# Designing a minibinder against a DUF6916 domain protein

Target, a DUF6916 domain-containing protein from Pseudomonadaceae: MNDVPSQADLQQALGQTWRLSWEGHPGVDVQLVEVSQGKAMNPRHQCYDAIFRQPAGVDLPQFSYTLHSPGEASWWVMLTPIGPDDDGARLLQAVFHTRTSAPRT

Starting minibinder, 91 residues: PLKVEVIDEGNSVILIIAYKGKFLIVKVDKESLEVTIETPEEILKYRAKSLDEVMSYVMVFIKFVFKEIGEGSKEWDEILKGHSEFYDLLQ

The two are predicted to dock like this:
Amino acid sequence: MNDVPSQADLQQALGQTWRLSWEGHPGVDVQLVEVSQGKAMNPRHQCYDAIFRQPAGVDLPQFSYTLHSPGEASWWVMLTPIGPDDDGARLLQAVFHTRTSAPRT
Amino acid sequence: PLKVEVIDEGNSVILIIAYKGKFLIVKVDKESLEVTIETPEEILKYRAKSLDEVMSYVMVFIKFVFKEIGEGSKEWDEILKGHSEFYDLLQ
Repeated sequence: MNDVPSQADLQQALGQTWRLSWEGHPGVDVQLVEVSQGKAMNPRHQCYDAIFRQPAGVDLPQFSYTLHSPGEASWWVMLTPIGPDDDGARLLQAVFHTRTSAPRT
Repeated sequence: PLKVEVIDEGNSVILIIAYKGKFLIVKVDKESLEVTIETPEEILKYRAKSLDEVMSYVMVFIKFVFKEIGEGSKEWDEILKGHSEFYDLLQ
């Protein structure tokens, strides 16, 4: 059972509009603009990250949000501001460090 | 010089990473999963739902605070070992 989106879930929705919500608020739309693979702490884990672009004028703080995929799945995820891109849009980063299901060689 | 230290206080585990004047200090209560994450710029306190959430959050802060460290470097490997030891003591 995965409490986070898989790397495949993210890659399949790259470029698409996702939504962030939190208790008491309908939330905001964000665009998934990057999915990257990182290095995990050991061979039994995997690390990948996703970068979301916020709409103009939106600058959400670091917080744990409900992340809604374009499909209907949602997850509880911490997002952290990582500064603006070259166009001034505010970016949020999520990092997923979870057990891998792939067999080791 | 990079410092990576993991301290087991019994009911809590602390991860300390310091490099070139920047630092990350993470303390997690083993039973409650109350988490304190401290950098030079902020302190975050919250209660996590799971250890995987904690490990993901810590990796977010590591990548942000220490972005000048290349992920293929000896320094990064040492950070990952500390991250793994921190995990092992919490599970």

The site on the target is mostly strand, including Met78 to Ile82 and Gln93 to Arg99, with loop residues Gly38 to Asn42 and Gln62 alongside. All structures and outcomes here come from computer predictions, not from experiments. Each trial is compared with the template, meaning the best design so far. The first template is the starting binder, which has no reliably modelled position on the target.

## Trial 1: E71N

The E71N variant is predicted to bind the target worse. It removes a negative charge from a binder loop, but neither version docks convincingly, so there are no contacts to explain the drop. Glu71 stays.

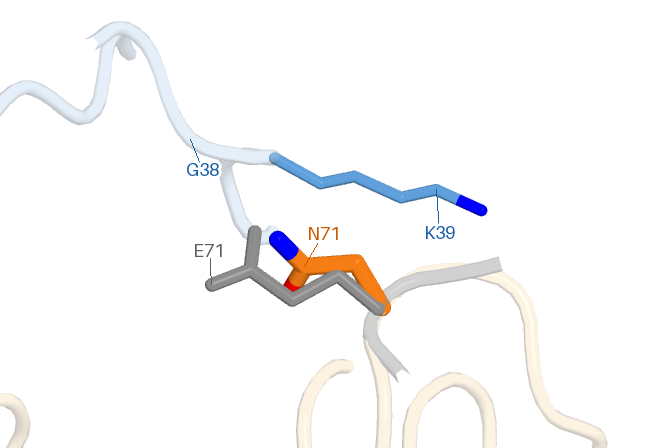
E71N near target Gly38 and Lys39, with the old side chain gray, the new one orange and target residues blue. Only one of the repeated predictions is pictured each time, with dashes for its possible hydrogen bonds; the description keeps to bonds found in a majority of the models.

## Trial 2: L80F

Once L80F is in the sequence, predicted affinity is lower. An aromatic ring replaces leucine in the binder's second helix, and the binding mode remains too uncertain to interpret. Leu80 stays.

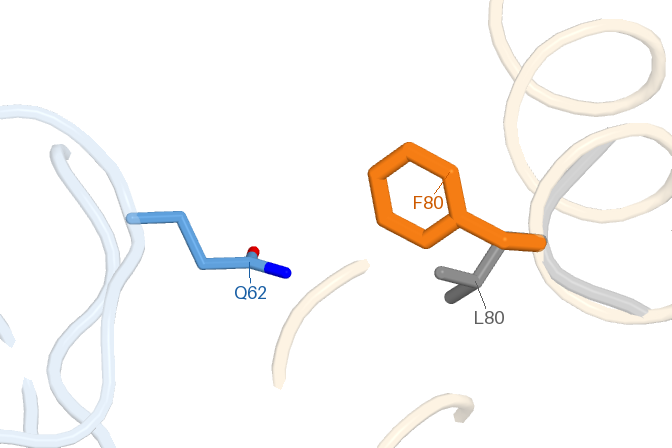
L80F near target Gln62, with the old binder superimposed on the new pose.

## Trial 3: M59N

Once M59N is introduced, the modelled interaction weakens. This puts a short polar side chain in place of a hydrophobic one in the first helix. Again there is no dependable complex to inspect, and the template is unchanged.

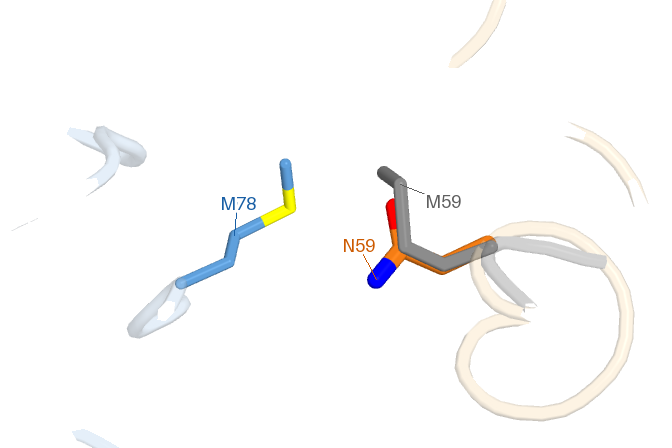
M59N near target Met78, with the old binder overlaid on the new pose.

## Trial 4: W76F

If W76F is introduced, binding is expected to improve. The binder now settles into a credible pose, with Phe76 in its second helix just grazing target Lys39. So light a contact hardly explains the gain; perhaps the smaller ring lets the helix seat more easily. This becomes the template.

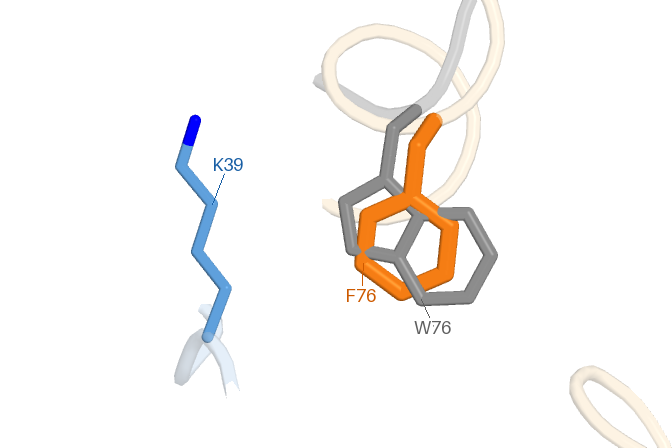
W76F beside target Lys39.

## Trial 5: Y57K

The Y57K variant is predicted to bind about as well. In the first helix, lysine does what tyrosine did, hydrogen bonding to target Ser64 and lying against target Met78. Binder His83 loses contact with target His97, at no apparent net cost. The template keeps Tyr57.

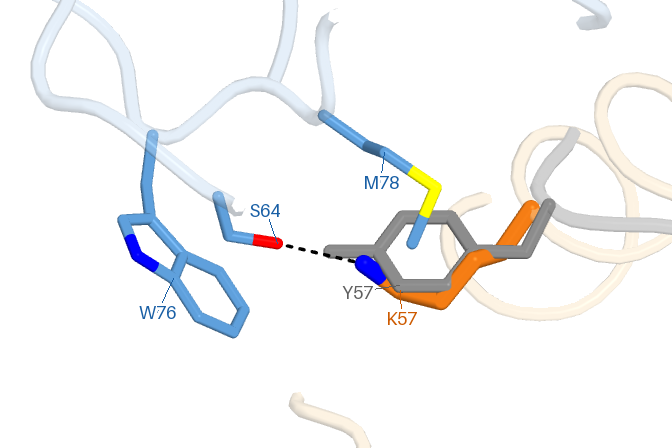
Y57K with target Ser64, Trp76 and Met78.

## Trial 6: F61Q/H83M

With F61Q/H83M in the sequence, predicted affinity is much higher. In the first helix, Phe61 rested against target Gln62 and Met78, whereas Gln61 hydrogen bonds to Gln62, a natural pairing of amides. In the second, His83 touched target Met41 and His97, and Met83 keeps only the Met41 contact.

Elsewhere, binder Asp52 gains contact with target Thr98 and a hydrogen bond to the backbone of target Arg99. Binder Phe76 settles against target Lys39, while binder Lys63 leaves target Val95. Neither substitution is tested alone, so the credit belongs to the pair, and both enter the template.

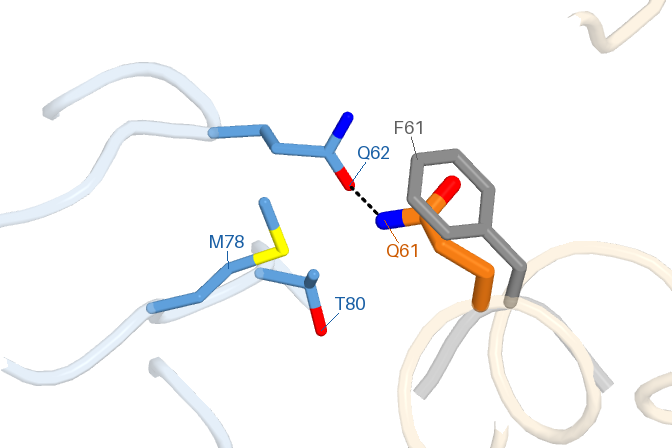
F61Q with target Gln62, Met78 and Thr80.

## Trial 7: L80F

Once L80F is introduced into this template, the modelled interaction weakens sharply. Like leucine, phenylalanine lies against target Lys39, Ala40 and Met41. Binder Ser84 gains a hydrogen bond to the Met41 backbone, but binder Phe76 loses Lys39. The bulkier ring may disturb how the second helix sits on this loop. Leu80 stays.

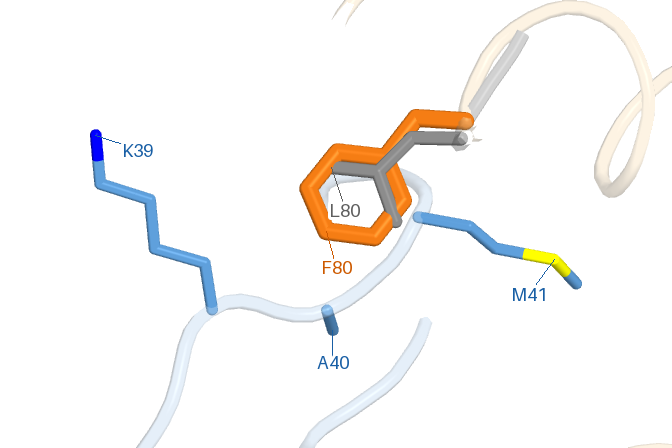
L80F against target Lys39, Ala40 and Met41.

## Trial 8: V60Q

If V60Q is introduced, binding is expected to improve. Val60, in the first helix, made only nonpolar contact with target Met78, Thr80 and Val95. Gln60 hydrogen bonds to the target backbone at Met78, Gln93 and Val95, and also to Thr80, while nestling against Met78, Ala94 and Val95. Binder Met83 also reaches target His97.

Glutamine is longer than valine and can both donate and accept hydrogen bonds, which probably lets it satisfy exposed backbone groups on these strands. Gln60 joins the template.

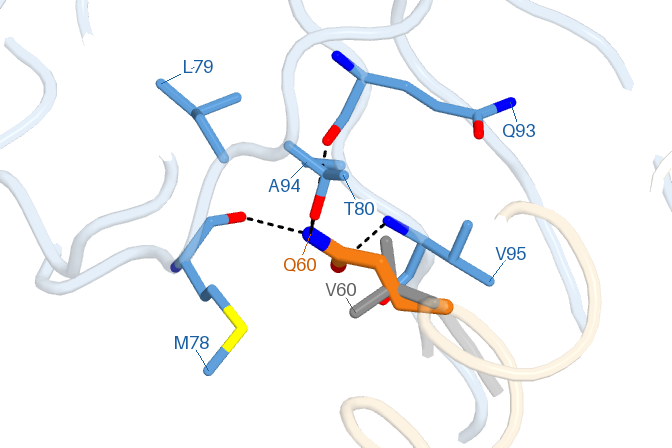
V60Q among target Met78, Leu79, Thr80, Gln93, Ala94 and Val95.

## Trial 9: M59E/E71F

The M59E/E71F variant is predicted to bind much worse. Binder Met59 lay against target Val95 and His97; Glu59 keeps Val95 and hydrogen bonds to His97, but brings a charge beside a hydrophobic residue. Binder Glu71 hydrogen bonded to the backbone of target Lys39, despite sitting near the like-charged target Asp49. Phe71 removes that repulsion but finds no lasting contact.

Binder Ser56 gains contact with target Phe96, and binder Met83 loses target His97. Either substitution could be responsible for the drop, and neither is kept.

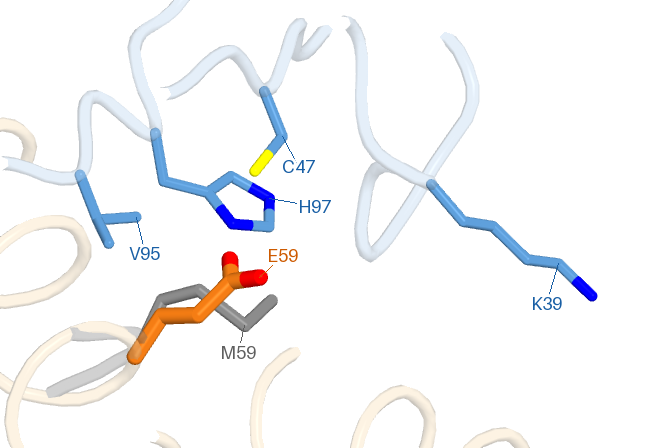
M59E with target Lys39, Cys47, Val95 and His97.

## Trial 10: M83R

Once M83R is in the sequence, predicted affinity is far lower. Binder Met83 fits against target Met41 and His97, but with arginine the binder no longer docks reliably at all. A long, charged side chain is probably hard to bury here. Met83 stays.

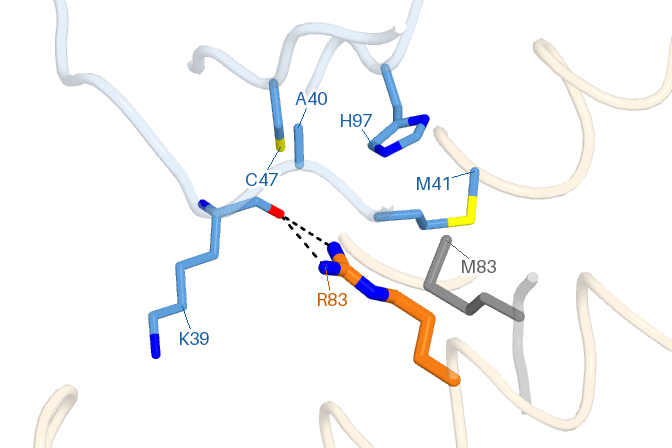
M83R near target Lys39, Ala40, Met41, Cys47 and His97.

## Trial 11: Y57R

Once Y57R is introduced, the modelled interaction weakens greatly. Arginine still touches target Met78, as tyrosine does. The losses lie elsewhere: binder Gln60 gives up target Ala94 and its bond to the Val95 backbone, and binder Met83 leaves target His97. Lysine was tolerated in an earlier template, so positive charge alone is an unlikely cause. The broader tip of arginine may shift the helix. Tyr57 stays.

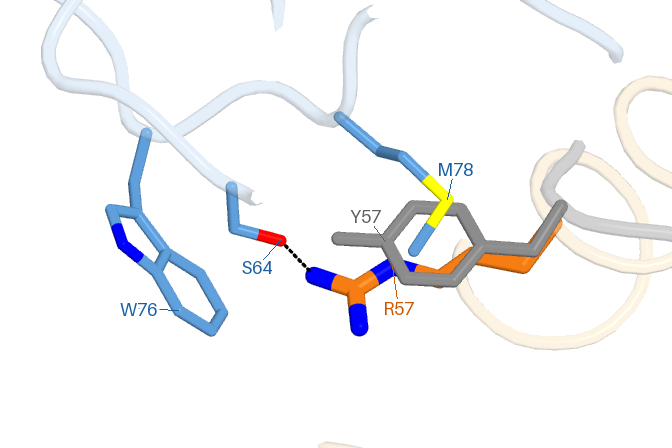
Y57R with target Ser64, Trp76 and Met78.

## Trial 12: M55L

If M55L is introduced, binding is expected to weaken. Leucine keeps this first-helix position's contact with target Met41 and adds target His97, yet binder Gln60 loses its bond to the target Val95 backbone. A branched side chain may fit less readily than flexible methionine. Met55 stays.

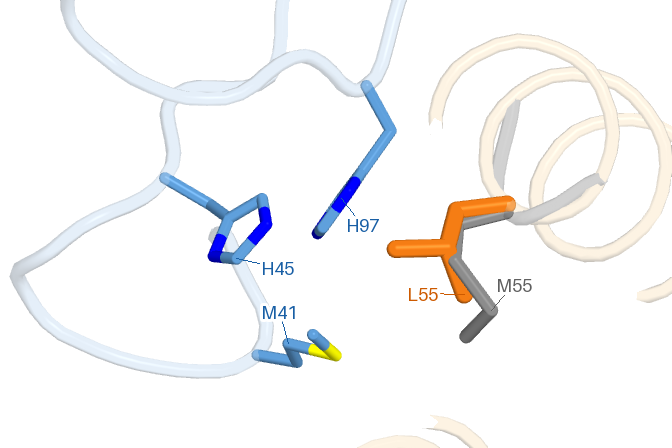
M55L with target Met41, His45 and His97.

## Trial 13: L80Q

The L80Q variant is predicted to bind much worse. Glutamine hydrogen bonds to the backbone of target Lys39 and Ala40 and still touches Lys39 and Met41. Binder Glu71 even moves clear of target Asp49 and onto target Gly38 and Lys39. The new bonds presumably fail to repay the cost of burying an amide. With phenylalanine also disfavored, the loop seems to suit a medium-sized aliphatic residue, and Leu80 stays.

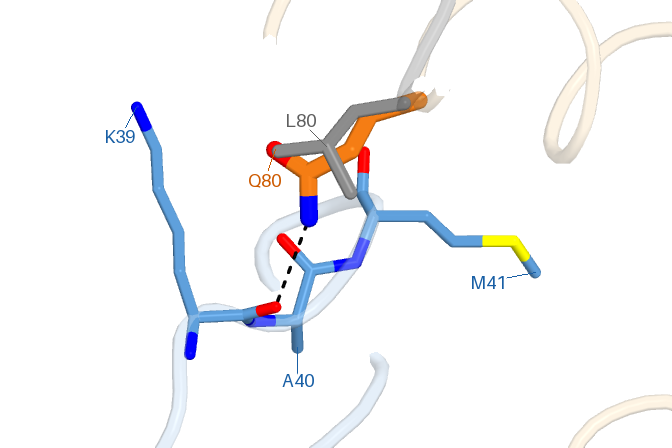
L80Q against target Lys39, Ala40 and Met41.

## Trial 14: D52Q

Once D52Q is in the sequence, predicted affinity is lower. Glutamine in the first helix still touches target Thr98 but loses the hydrogen bond to the target Arg99 backbone. Aspartate's short carboxylate is probably better placed to accept it. Asp52 stays.

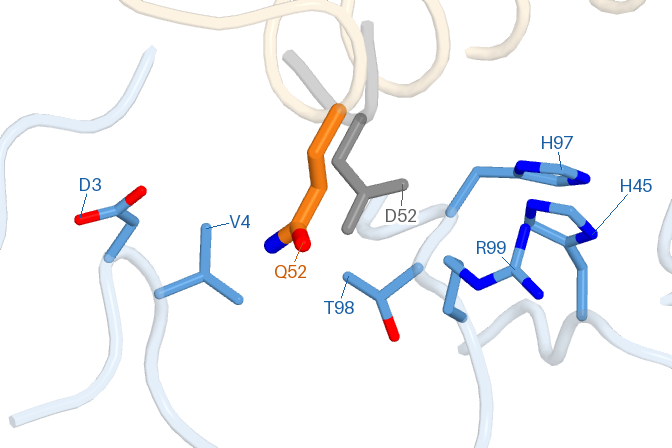
D52Q with target Asp3, Val4, His45, His97, Thr98 and Arg99.

## Trial 15: F76W

Once F76W restores the original tryptophan, the modelled interaction weakens markedly. Phe76 rests on target Lys39, whereas Trp76 only brushes it. Binder Glu71 loses its bond to the Lys39 backbone, and binder Gln60 loses target Ala94 and its Val95 backbone bond.

Binder Met59, Gln60 and Lys63 gain packing against target Cys47, Thr80 and Val95, respectively, which suggests the larger ring shifts the whole binder. Phe76 stays.

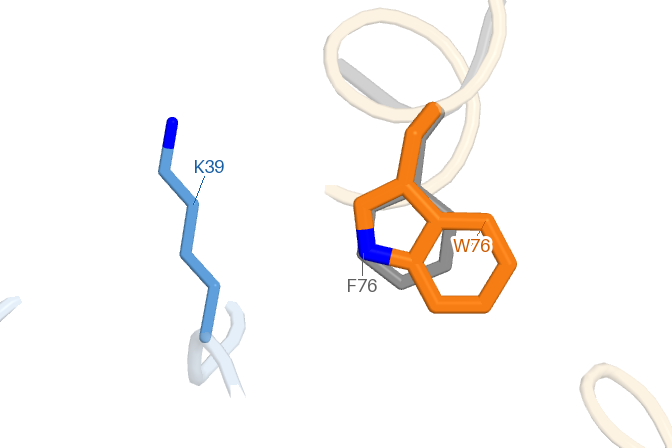
F76W beside target Lys39.

## Trial 16: E42V

If E42V is introduced, binding is expected to weaken. Glu42, on a binder strand, hydrogen bonds to target Gln62, which nonpolar valine can only skim. Binder Gln60 also trades its bond to target Thr80 for simple packing, and loses target Ala94 and the Val95 backbone bond. Glu42 may help hold the binder in register, and it stays.

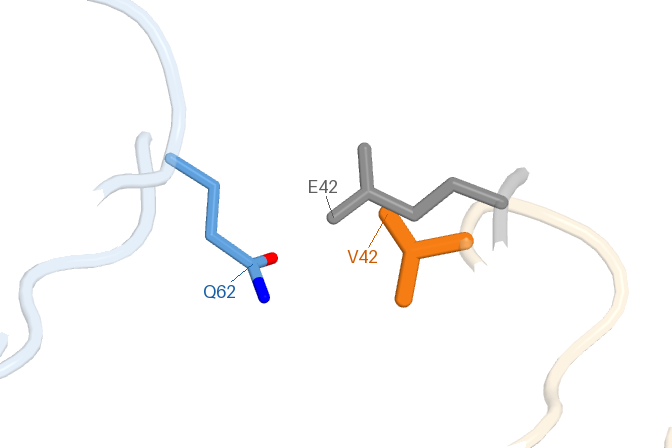
E42V beside target Gln62.

## Trial 17: K49L

The K49L variant is predicted to bind worse. Neither residue at this binder loop position makes persistent contact with the target, so the local contacts offer no explanation. The effect may be indirect, since binder Gln60 again loses target Ala94 and the Val95 backbone bond. Lys49 stays.

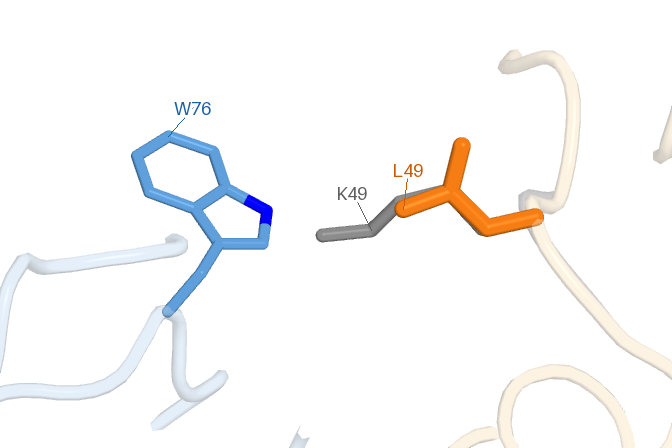
K49L near target Trp76.

## Trial 18: Q60F/Y87L

With Q60F/Y87L in the sequence, predicted affinity is far lower. Binder Phe60 leans on target Thr80 and Val95 but cannot make glutamine's hydrogen bonds. In the second helix, Leu87 keeps target Met41 but loses tyrosine's contact with target His45. Binder Glu42 and Gln61 both let go of target Gln62, and binder Met83 leaves target His97. The lost polar network is a plausible cause, though the two substitutions cannot be separated. Neither is kept.

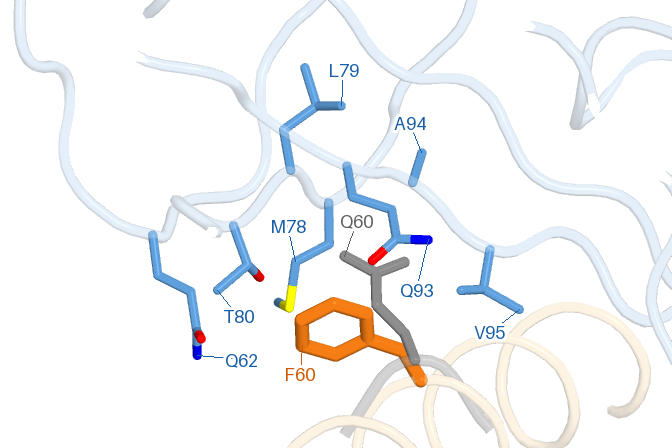
Q60F among target Gln62, Met78, Leu79, Thr80, Gln93, Ala94 and Val95.

## The final design

The best design is the trial 8 template, carrying V60Q/F61Q/W76F/H83M. It has a confidently modelled interface and is predicted to bind far better than the starting binder.

Final sequence: PLKVEVIDEGNSVILIIAYKGKFLIVKVDKESLEVTIETPEEILKYRAKSLDEVMSYVMQQIKFVFKEIGEGSKEFDEILKGMSEFYDLLQ

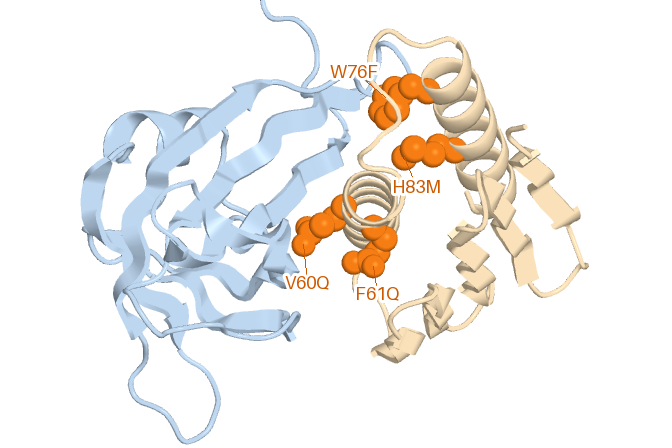
The final complex, with the target pale blue, the binder pale orange and side chains that differ from the start as orange spheres.

## What this target wants from a binder

On the target's strands, the predictions favor well-placed polar side chains. Binder Gln60 is central, bonding to Thr80 and the backbone around Met78 and Val95, and many disfavored variants loosen its hold. Binder Glu42 and Gln61 pair with target Gln62, while binder Asp52 and Ser56 bond to the backbone of target Arg99 and His97. Binder Tyr57 and Met59 add packing on target Met78 and Val95.

Around target Lys39 to Met41, they favor hydrophobic side chains of the right size: binder Phe76, Leu80, Met55 and Met83, with Tyr87 alongside. Binder Glu71 bonds to this loop's backbone. Salt bridges from binder Lys63 to target Asp49 and from binder Asp77 to target Lys39 are also modelled, though untested by substitution.

The predictions argue against extra bulk at binder positions 76 and 80, an amide at 80, arginine at 57 or 83, and nonpolar replacements for Glu42 or Lys49. An added contact is not enough, since several variants gain one and still fare worse as contacts elsewhere slip.